Student: The target is a DinB-like domain-containing protein from Enemella evansiae: MYACSECGFGHRLDEAADVPARLRADTAALADLVRAAGVAVTTRPAAETWSPLEYACHVRDVLLTKREQVIEALLAGDEDDPPEARTMHRDERVLLEGYAESDPVTVDRQLRDAAELLASVLERVPPTAWDARLRYGWPTEAVRDLRWLAVHTWHEVRHHMRDVAAQLER

The starting design is a 77-residue minibinder: LERPRRVVRRVLGSGEYDSFARVLARLIVRALEEGDLERAEELAEIAEDYVEGMEALGDDDDDDDDDSSSSSPDSDN

The two are predicted to dock like this:
Amino acid sequence: MYACSECGFGHRLDEAADVPARLRADTAALADLVRAAGVAVTTRPAAETWSPLEYACHVRDVLLTKREQVIEALLAGDEDDPPEARTMHRDERVLLEGYAESDPVTVDRQLRDAAELLASVLERVPPTAWDARLRYGWPTEAVRDLRWLAVHTWHEVRHHMRDVAAQLER
Amino acid sequence: LERPRRVVRRVLGSGEYDSFARVLARLIVRALEEGDLERAEELAEIAEDYVEGMEALGDDDDDDDDDSSSSSPDSDN
């Protein structure tokens, strides 16, 4: 079992069925952390470090992108040549979608809705479909199943909560 | 005693926890002050899972191996 050396998140794939509830709760907590930044919500603490608002936009788009990857894996089933997970174009998206100029109130709603949209899909996965697969490029390219993808997505939310929280301290 | 209050006492009553743990504990306090007990329980579970995960990492650090923490977030995201 892998554990993140920065945030201590354990990748317990047998907890995949809990991920819908965890995504909702952790994303709501992330939204609260972003709101707690107050007037600093749009401020990058350094040129290479996203603001709380940019992190909120990023996590929203991770959730939306992972939702589509889950759907594509389900549609492909157990085929020998699973579909490739499309990248979200992380860095290009920041400028393309104008993260820094986004309205924090609008992003708060979008973030919570993105978590609900993914959680709803995961809740409908039949027990026999969790073996559905996709080729995923991180940390190295490998065939991953939906259990891995769900737990990985939950880790992304939890990990970035820590990144935002670090900007709230002095 | 409820889990939210136990977690707050554990984290804020000690100087041994990092900024993320302390921020989560302050969110728990706010939820308790607002009477939102369901929210307080959700936050307490997050905070407890976090502090226990970090303590488990500390327990494994006896061998002088340095884990390079380059990136836990998916760099393709």

How does it sit?

Tutor: On the binder's second helix, F20 packs against target M161, R162 and A165, with V23 and L27 extending the nonpolar contact. On its third, I46 meets target D26 and R158, and Y50 meets target C7 and R162. Salt bridges flank these, and an acidic tail reaches target Y136 and H152. All structures and outcomes here are a model's predictions, plausible but unverified.

Student: I'll name swaps in the binder and their partners on the target, calling the best design so far the template. In the tail, D74 hydrogen-bonds to Y136 and H152, and N77 to K66, Y136 and E156. Is D74E/N77D likely to strengthen binding?

Tutor: No, it is probably neutral, so the template stays. Those bonds go, but binder D76 picks up target K66 and Y136, which may compensate.

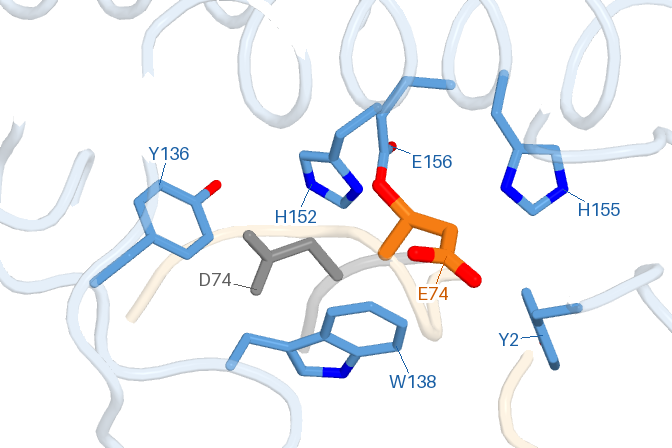
D74E near target Y136, W138 and H152, with the old side chain gray, the new one orange and target residues blue. The close-ups each come from a single predicted structure, whose polar contacts are dashed; the text goes by what most predictions agree on, which may be fewer bonds.

Student: Binder R22 and R39 form salt bridges with target E169 and D32. Does R22W/R39Q gain or lose predicted affinity?

Tutor: It loses a great deal. W22 finds no steady partner, Q39 only grazes target A36 and A37, and the binder shifts. Neutral side chains cannot replace the charge pairs, which probably helped position it.

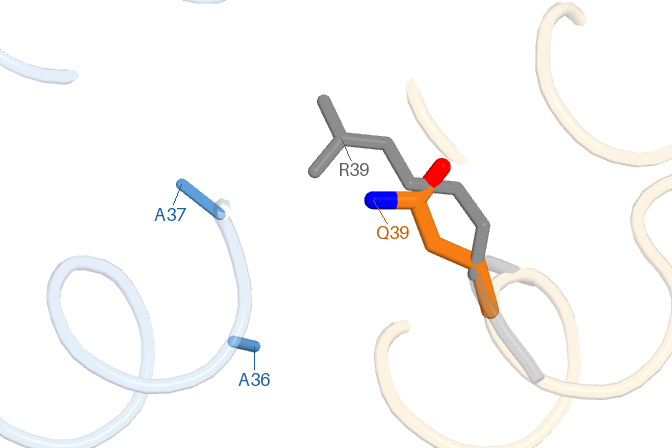
R39Q beside target A36 and A37.

Student: R10 has no steady partner, E45 pairs with target R22, S71 brushes E6, and N77 bonds as before. Is R10Q/E45D/S71P/N77D predicted to strengthen or weaken binding?

Tutor: To strengthen it, and this becomes the template. The pose shifts, D45 keeps the salt bridge, P71 rests on target P139, and D77 bonds to the target backbone from M88 to R90. Q10 remains free. Proline may steady the tail, but no swap can be credited alone.

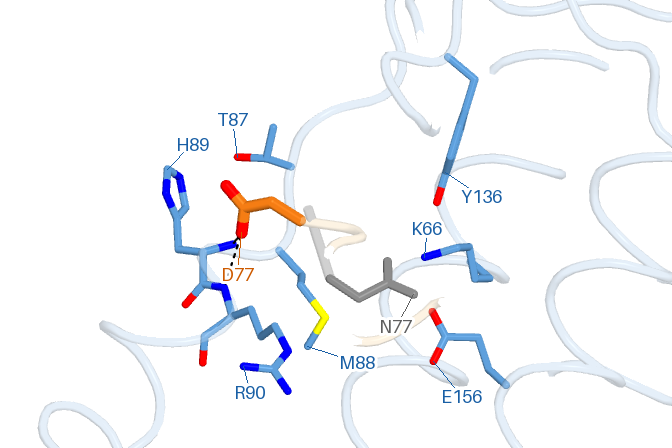
N77D with target K66, M88, H89 and R90.

Student: S19 touches E169, L27 lies on D32 and L33, S69 grazes Y2 and A3, and S75 bonds to W138. True or false: S19N/L27F/S69Y/S75F would cost predicted binding.

Tutor: True, and heavily. F27 and F75 find broad contacts, but the pose shifts and binder F20 leaves target R158 and R162. The added bulk may displace the helices.

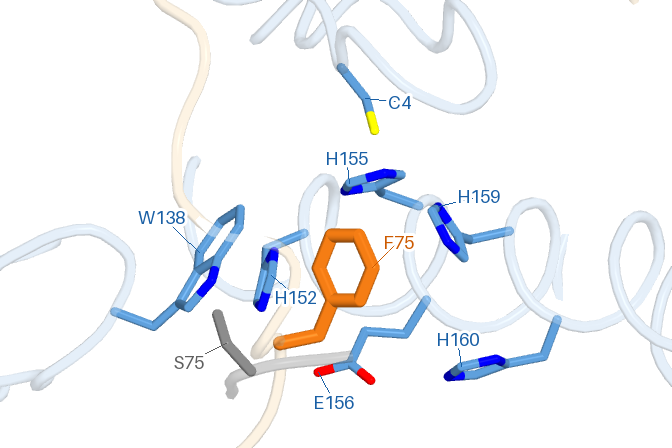
S75F among target W138, H152, H155 and H159.

Student: D18 only brushes R162, while binder R22 pairs with E169. How would D18E/R22K change the modelled engagement?

Tutor: It weakens it sharply. Neither new residue holds a contact, and the binder moves. Both charges are conserved, so side-chain length and shape may matter.

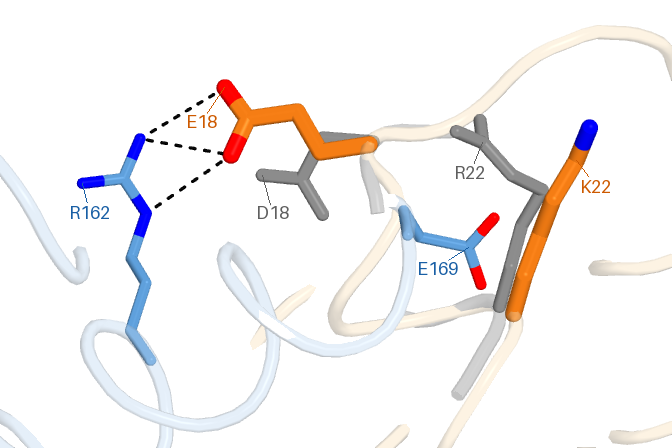
D18E and R22K near target R162 and E169.

Student: Binder R22 pairs with E169 and D49 with R158, while L27 covers D32 and L33, and M54 covers C7. Explain what R22E/L27T/D49Y/M54A does to predicted binding.

Tutor: It impairs it severely, leaving no reliable placement. Removing two charge pairs while shrinking two nonpolar side chains probably takes away too much.

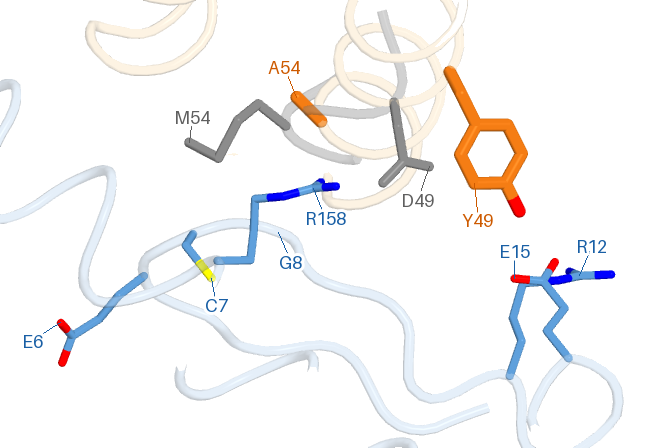
D49Y and M54A with target C7, R12 and R158.

Student: I46 sits against D26 and R158, and tail residue S70 bonds to Y2. Is I46V/S70M likely to strengthen binding?

Tutor: No, probably neutral. V46 packs on target A25, D26 and A29, and M70 on W138 and P139. That may offset the loss of binder R22's salt bridge.

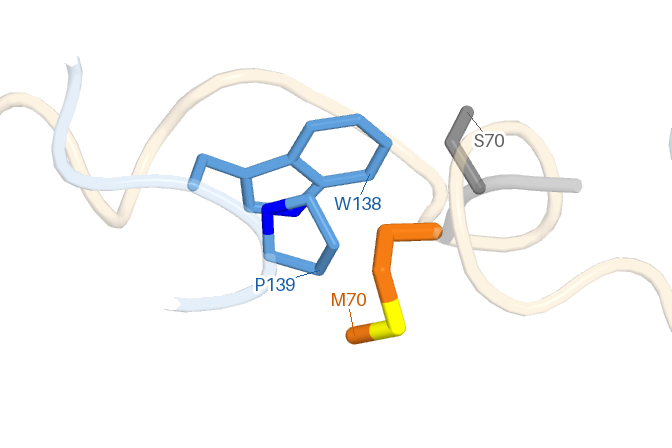
S70M beside target W138 and P139.

Student: D18 brushes R162, E42 touches A25, M54 covers C7, and P73 lies against H155, E156 and H159. Is D18F/E42Q/M54E/P73L expected to gain or lose affinity?

Tutor: To lose a lot, with no dependable pose. Charging a packing residue or giving up proline's rigidity could be responsible, but the four swaps cannot be separated.

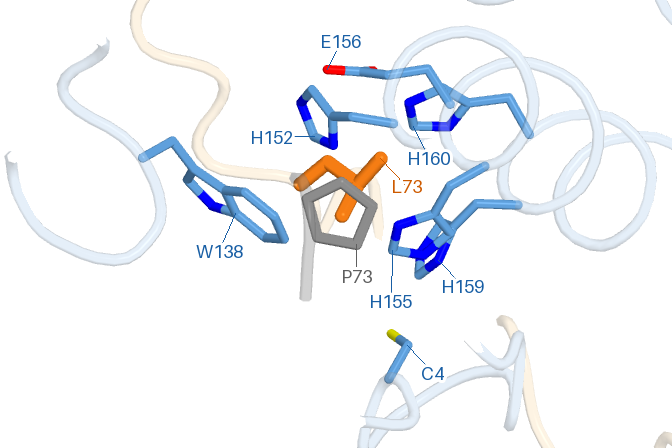
P73L near target H155, E156 and H159.

Student: Take D18 again, with its light touch on R162, and D49, which pairs with R158. Is D18A/D49E predicted to strengthen or weaken binding?

Tutor: To weaken it greatly. A18 has no steady contact, and although E49 reaches both target R22 and R158, binder F20 loses R158 and Y50 loses its bond to R162. The longer acid may disturb that cluster.

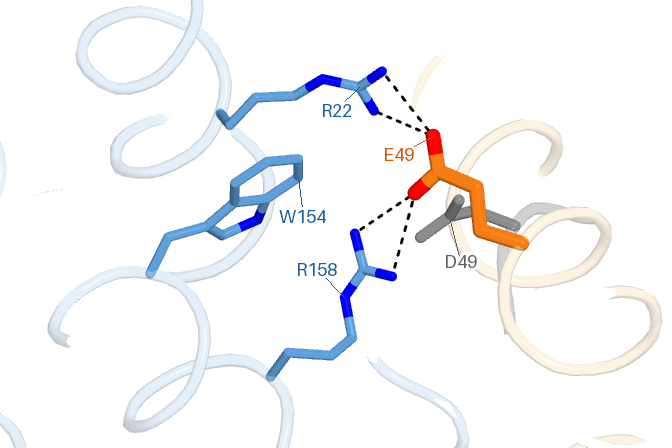
D49E with target R22, W154 and R158.

Student: F20 packs on R158, M161, R162 and A165, D45 pairs with target R22, P71 rests on P139, and D62 is free. True or false: F20L/D45E/D62E/P71F would cost predicted binding.

Tutor: True, a great deal, and no convincing pose emerges. Leucine may underfill the ring's site, though two earlier swaps are also overwritten.

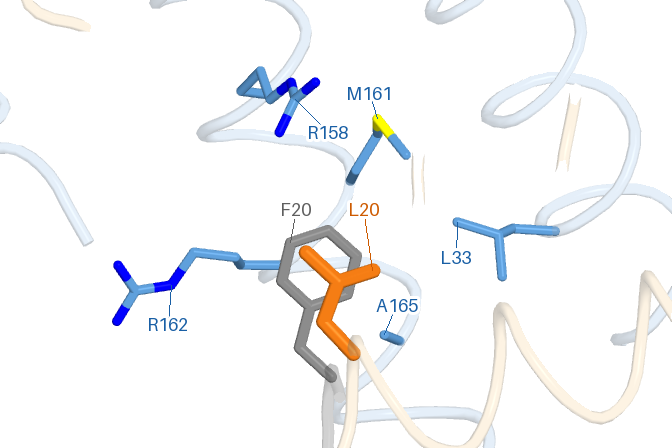
F20L among target R158, M161, R162 and A165.

Student: L27 lies on D32 and L33, and Y50 packs on C7 and R162, also hydrogen-bonding to the latter. How would L27I/Y50R change the modelled engagement?

Tutor: It weakens it sharply, and the binder docks differently. I27 meets target L168, while R50 lands on A29, close to R158. A positive charge probably suits this arginine-rich surface poorly.

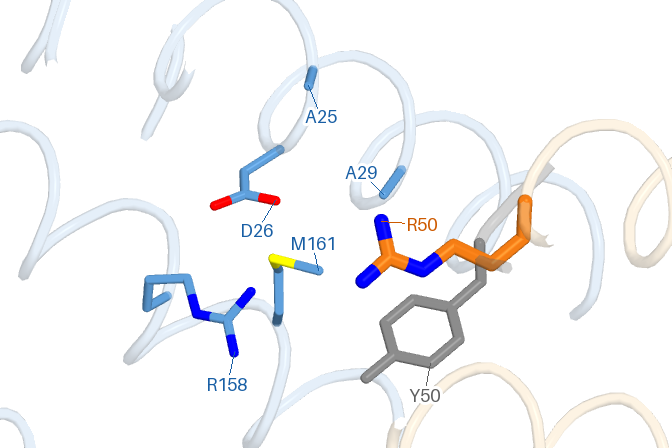
Y50R near target A29 and R158.

Student: F20 occupies its site beside M161, and D76 bonds to Y136 and H152. Explain what F20Y/D76E does to predicted binding.

Tutor: It impairs it, so the template stays. E76 keeps those bonds and adds a salt bridge to target K66, but Y20 loses R158 and binder Y50 loses R162. The extra hydroxyl may unsettle the helical contact.

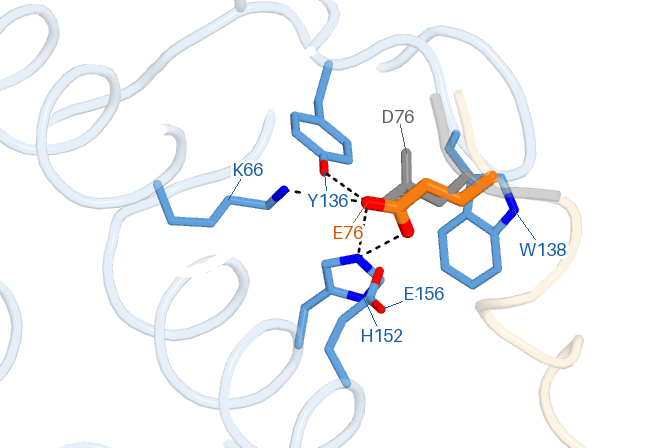
D76E with target K66, Y136 and H152.

Student: L57, on the third helix, packs against S5 and G8, and S70 bonds to Y2. Is L57F/S70E likely to strengthen binding?

Tutor: No, it probably weakens it greatly. E70 keeps target Y2 and adds contacts, but F57 moves to A3, and binder Y50 loses its hydrogen bond. The ring may be too large for leucine's place.

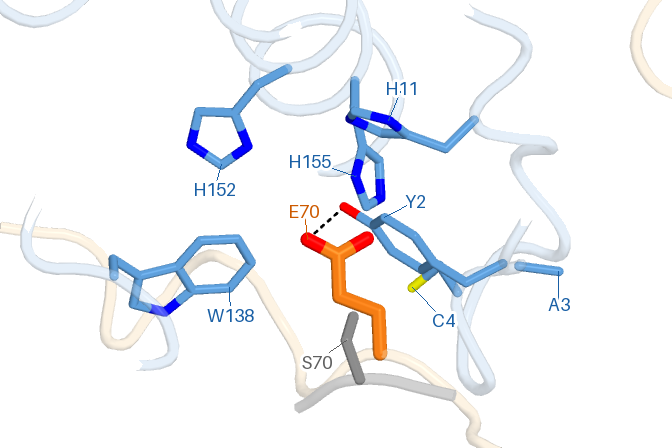
S70E near target Y2, A3 and W138.

Student: I46 lies on D26 and R158, and Y50 on C7 and R162. Does I46E/Y50Q gain or lose predicted affinity?

Tutor: It loses heavily, and the binder has no trustworthy placement. Polar replacements probably strip the helix of its packing surface, and E46 would face the acidic target D26.

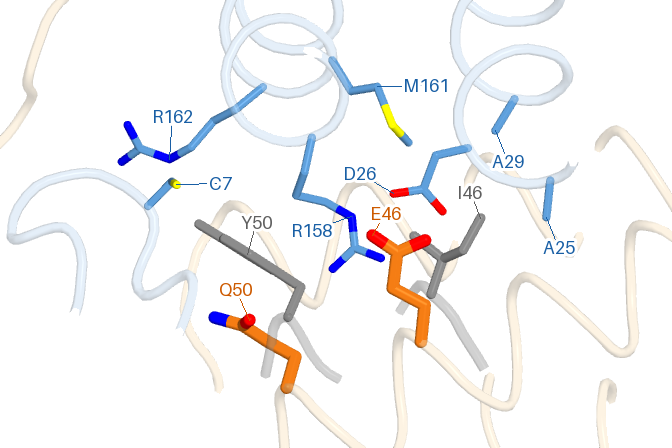
I46E and Y50Q with target C7, D26, R158 and R162.

Student: In the tail, D64 has no steady partner and S70 bonds to Y2. Is D64P/S70R predicted to strengthen or weaken binding?

Tutor: Neither; it stays about the same. P64 is also free, and R70 still packs on target Y2. Binder D77 loses backbone bonds, suggesting that those are dispensable.

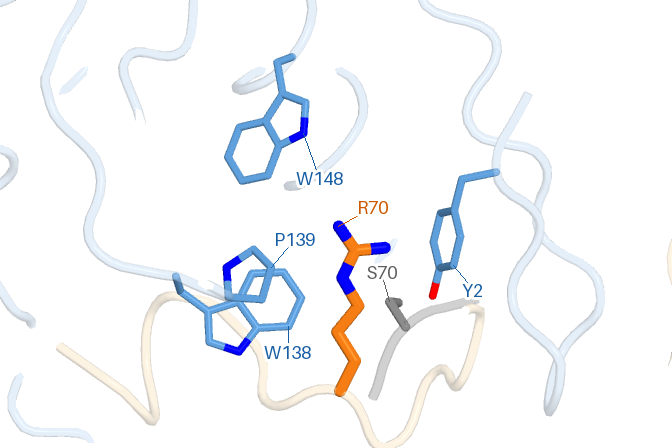
S70R near target Y2 and W138.

Student: S68 skims the target's first three residues, and D76 bonds to Y136 and H152 near the like-charged E156. True or false: S68G/D76F would cost predicted binding.

Tutor: False; it is retained, and the template stays. G68 has no steady contact, while F76 packs on target W138, H152 and E156. Packing and relief from repulsion may balance the lost bonds.

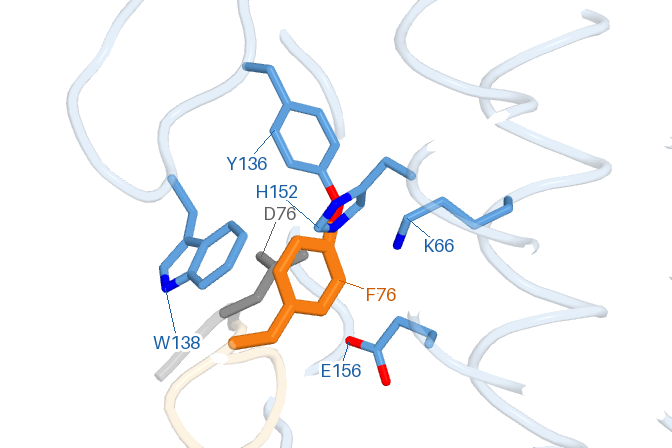
D76F among target W138, H152 and E156.

Student: D45, D49 and D74 pair with target R22, R158 and R90 respectively, and S70 bonds to Y2. How would D45W/D49Y/S70V/D74R change the modelled engagement?

Tutor: It weakens it drastically. The binder adopts another pose, where only Y49 of the four even grazes the target, at D32. Losing three acids that faced arginines is the likely cause.

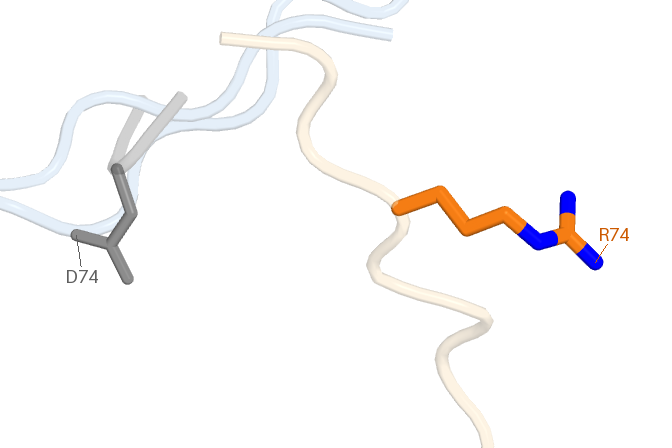
D74R, with no target residue close enough to draw.

Student: V23 packs on L33, A165, L168 and E169, and D74 pairs with R90 near the acidic E6 and D163. Explain what V23A/D74E does to predicted binding.

Tutor: It enhances it, giving a new template. A23 makes only light contact, while binder L27 gains target A29 and I46 gains A25. E74 packs on target R90 and H160, away from E6. Alanine may let the helices settle, but neither swap is isolated, and D74E appeared earlier in a neutral design.

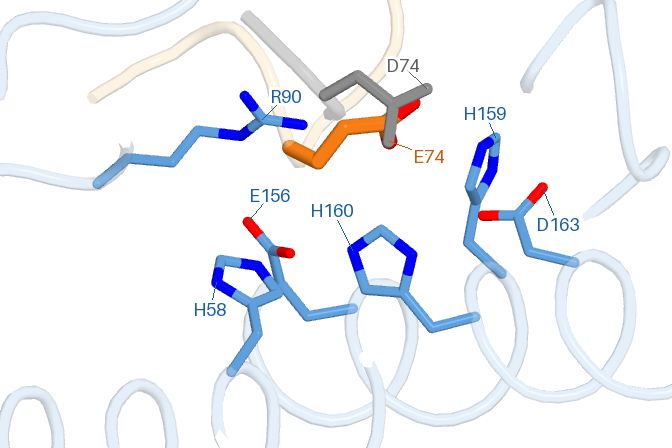
D74E with target R90, H160 and D163.

Student: Which design is best overall?

Tutor: That one, carrying R10Q/V23A/E45D/S71P/D74E/N77D. It is predicted to bind better than the start, with a confidently modelled interface: LERPRRVVRQVLGSGEYDSFARALARLIVRALEEGDLERAEELADIAEDYVEGMEALGDDDDDDDDDSSSPSPESDD

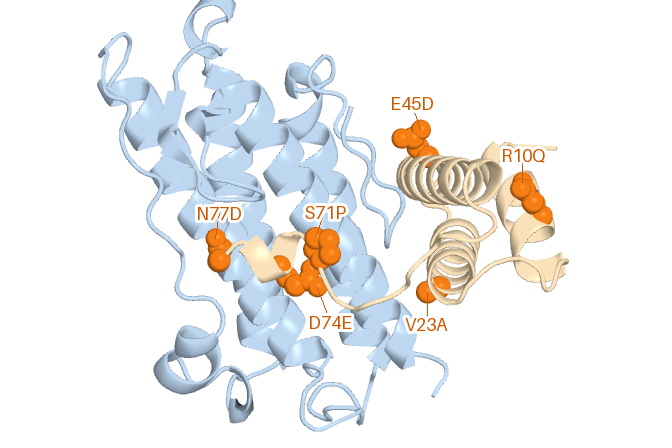
The final complex, with the target pale blue, the binder pale orange and the changed side chains as orange spheres.

Student: What does this target want from a binder?

Tutor: The predictions favor two aromatic anchors around target R162: phenylalanine at binder position 20 and tyrosine at 50. Around them they favor aliphatic packing, with leucine at 27 and 57, isoleucine or valine at 46, methionine at 54, and room for alanine at 23. They also favor aspartates at 18, 45 and 49 facing target arginines, and arginines at 22 and 39 facing target E169 and D32.

The tail is more tolerant, especially at 70 and 76, though the best design has prolines at 71 and 73 and an acid at 74. Since the swaps came in groups, these preferences are inferences. The predictions argue against adding bulk to the helices, making their packing residues polar, or chasing extra contacts at the expense of F20 and Y50.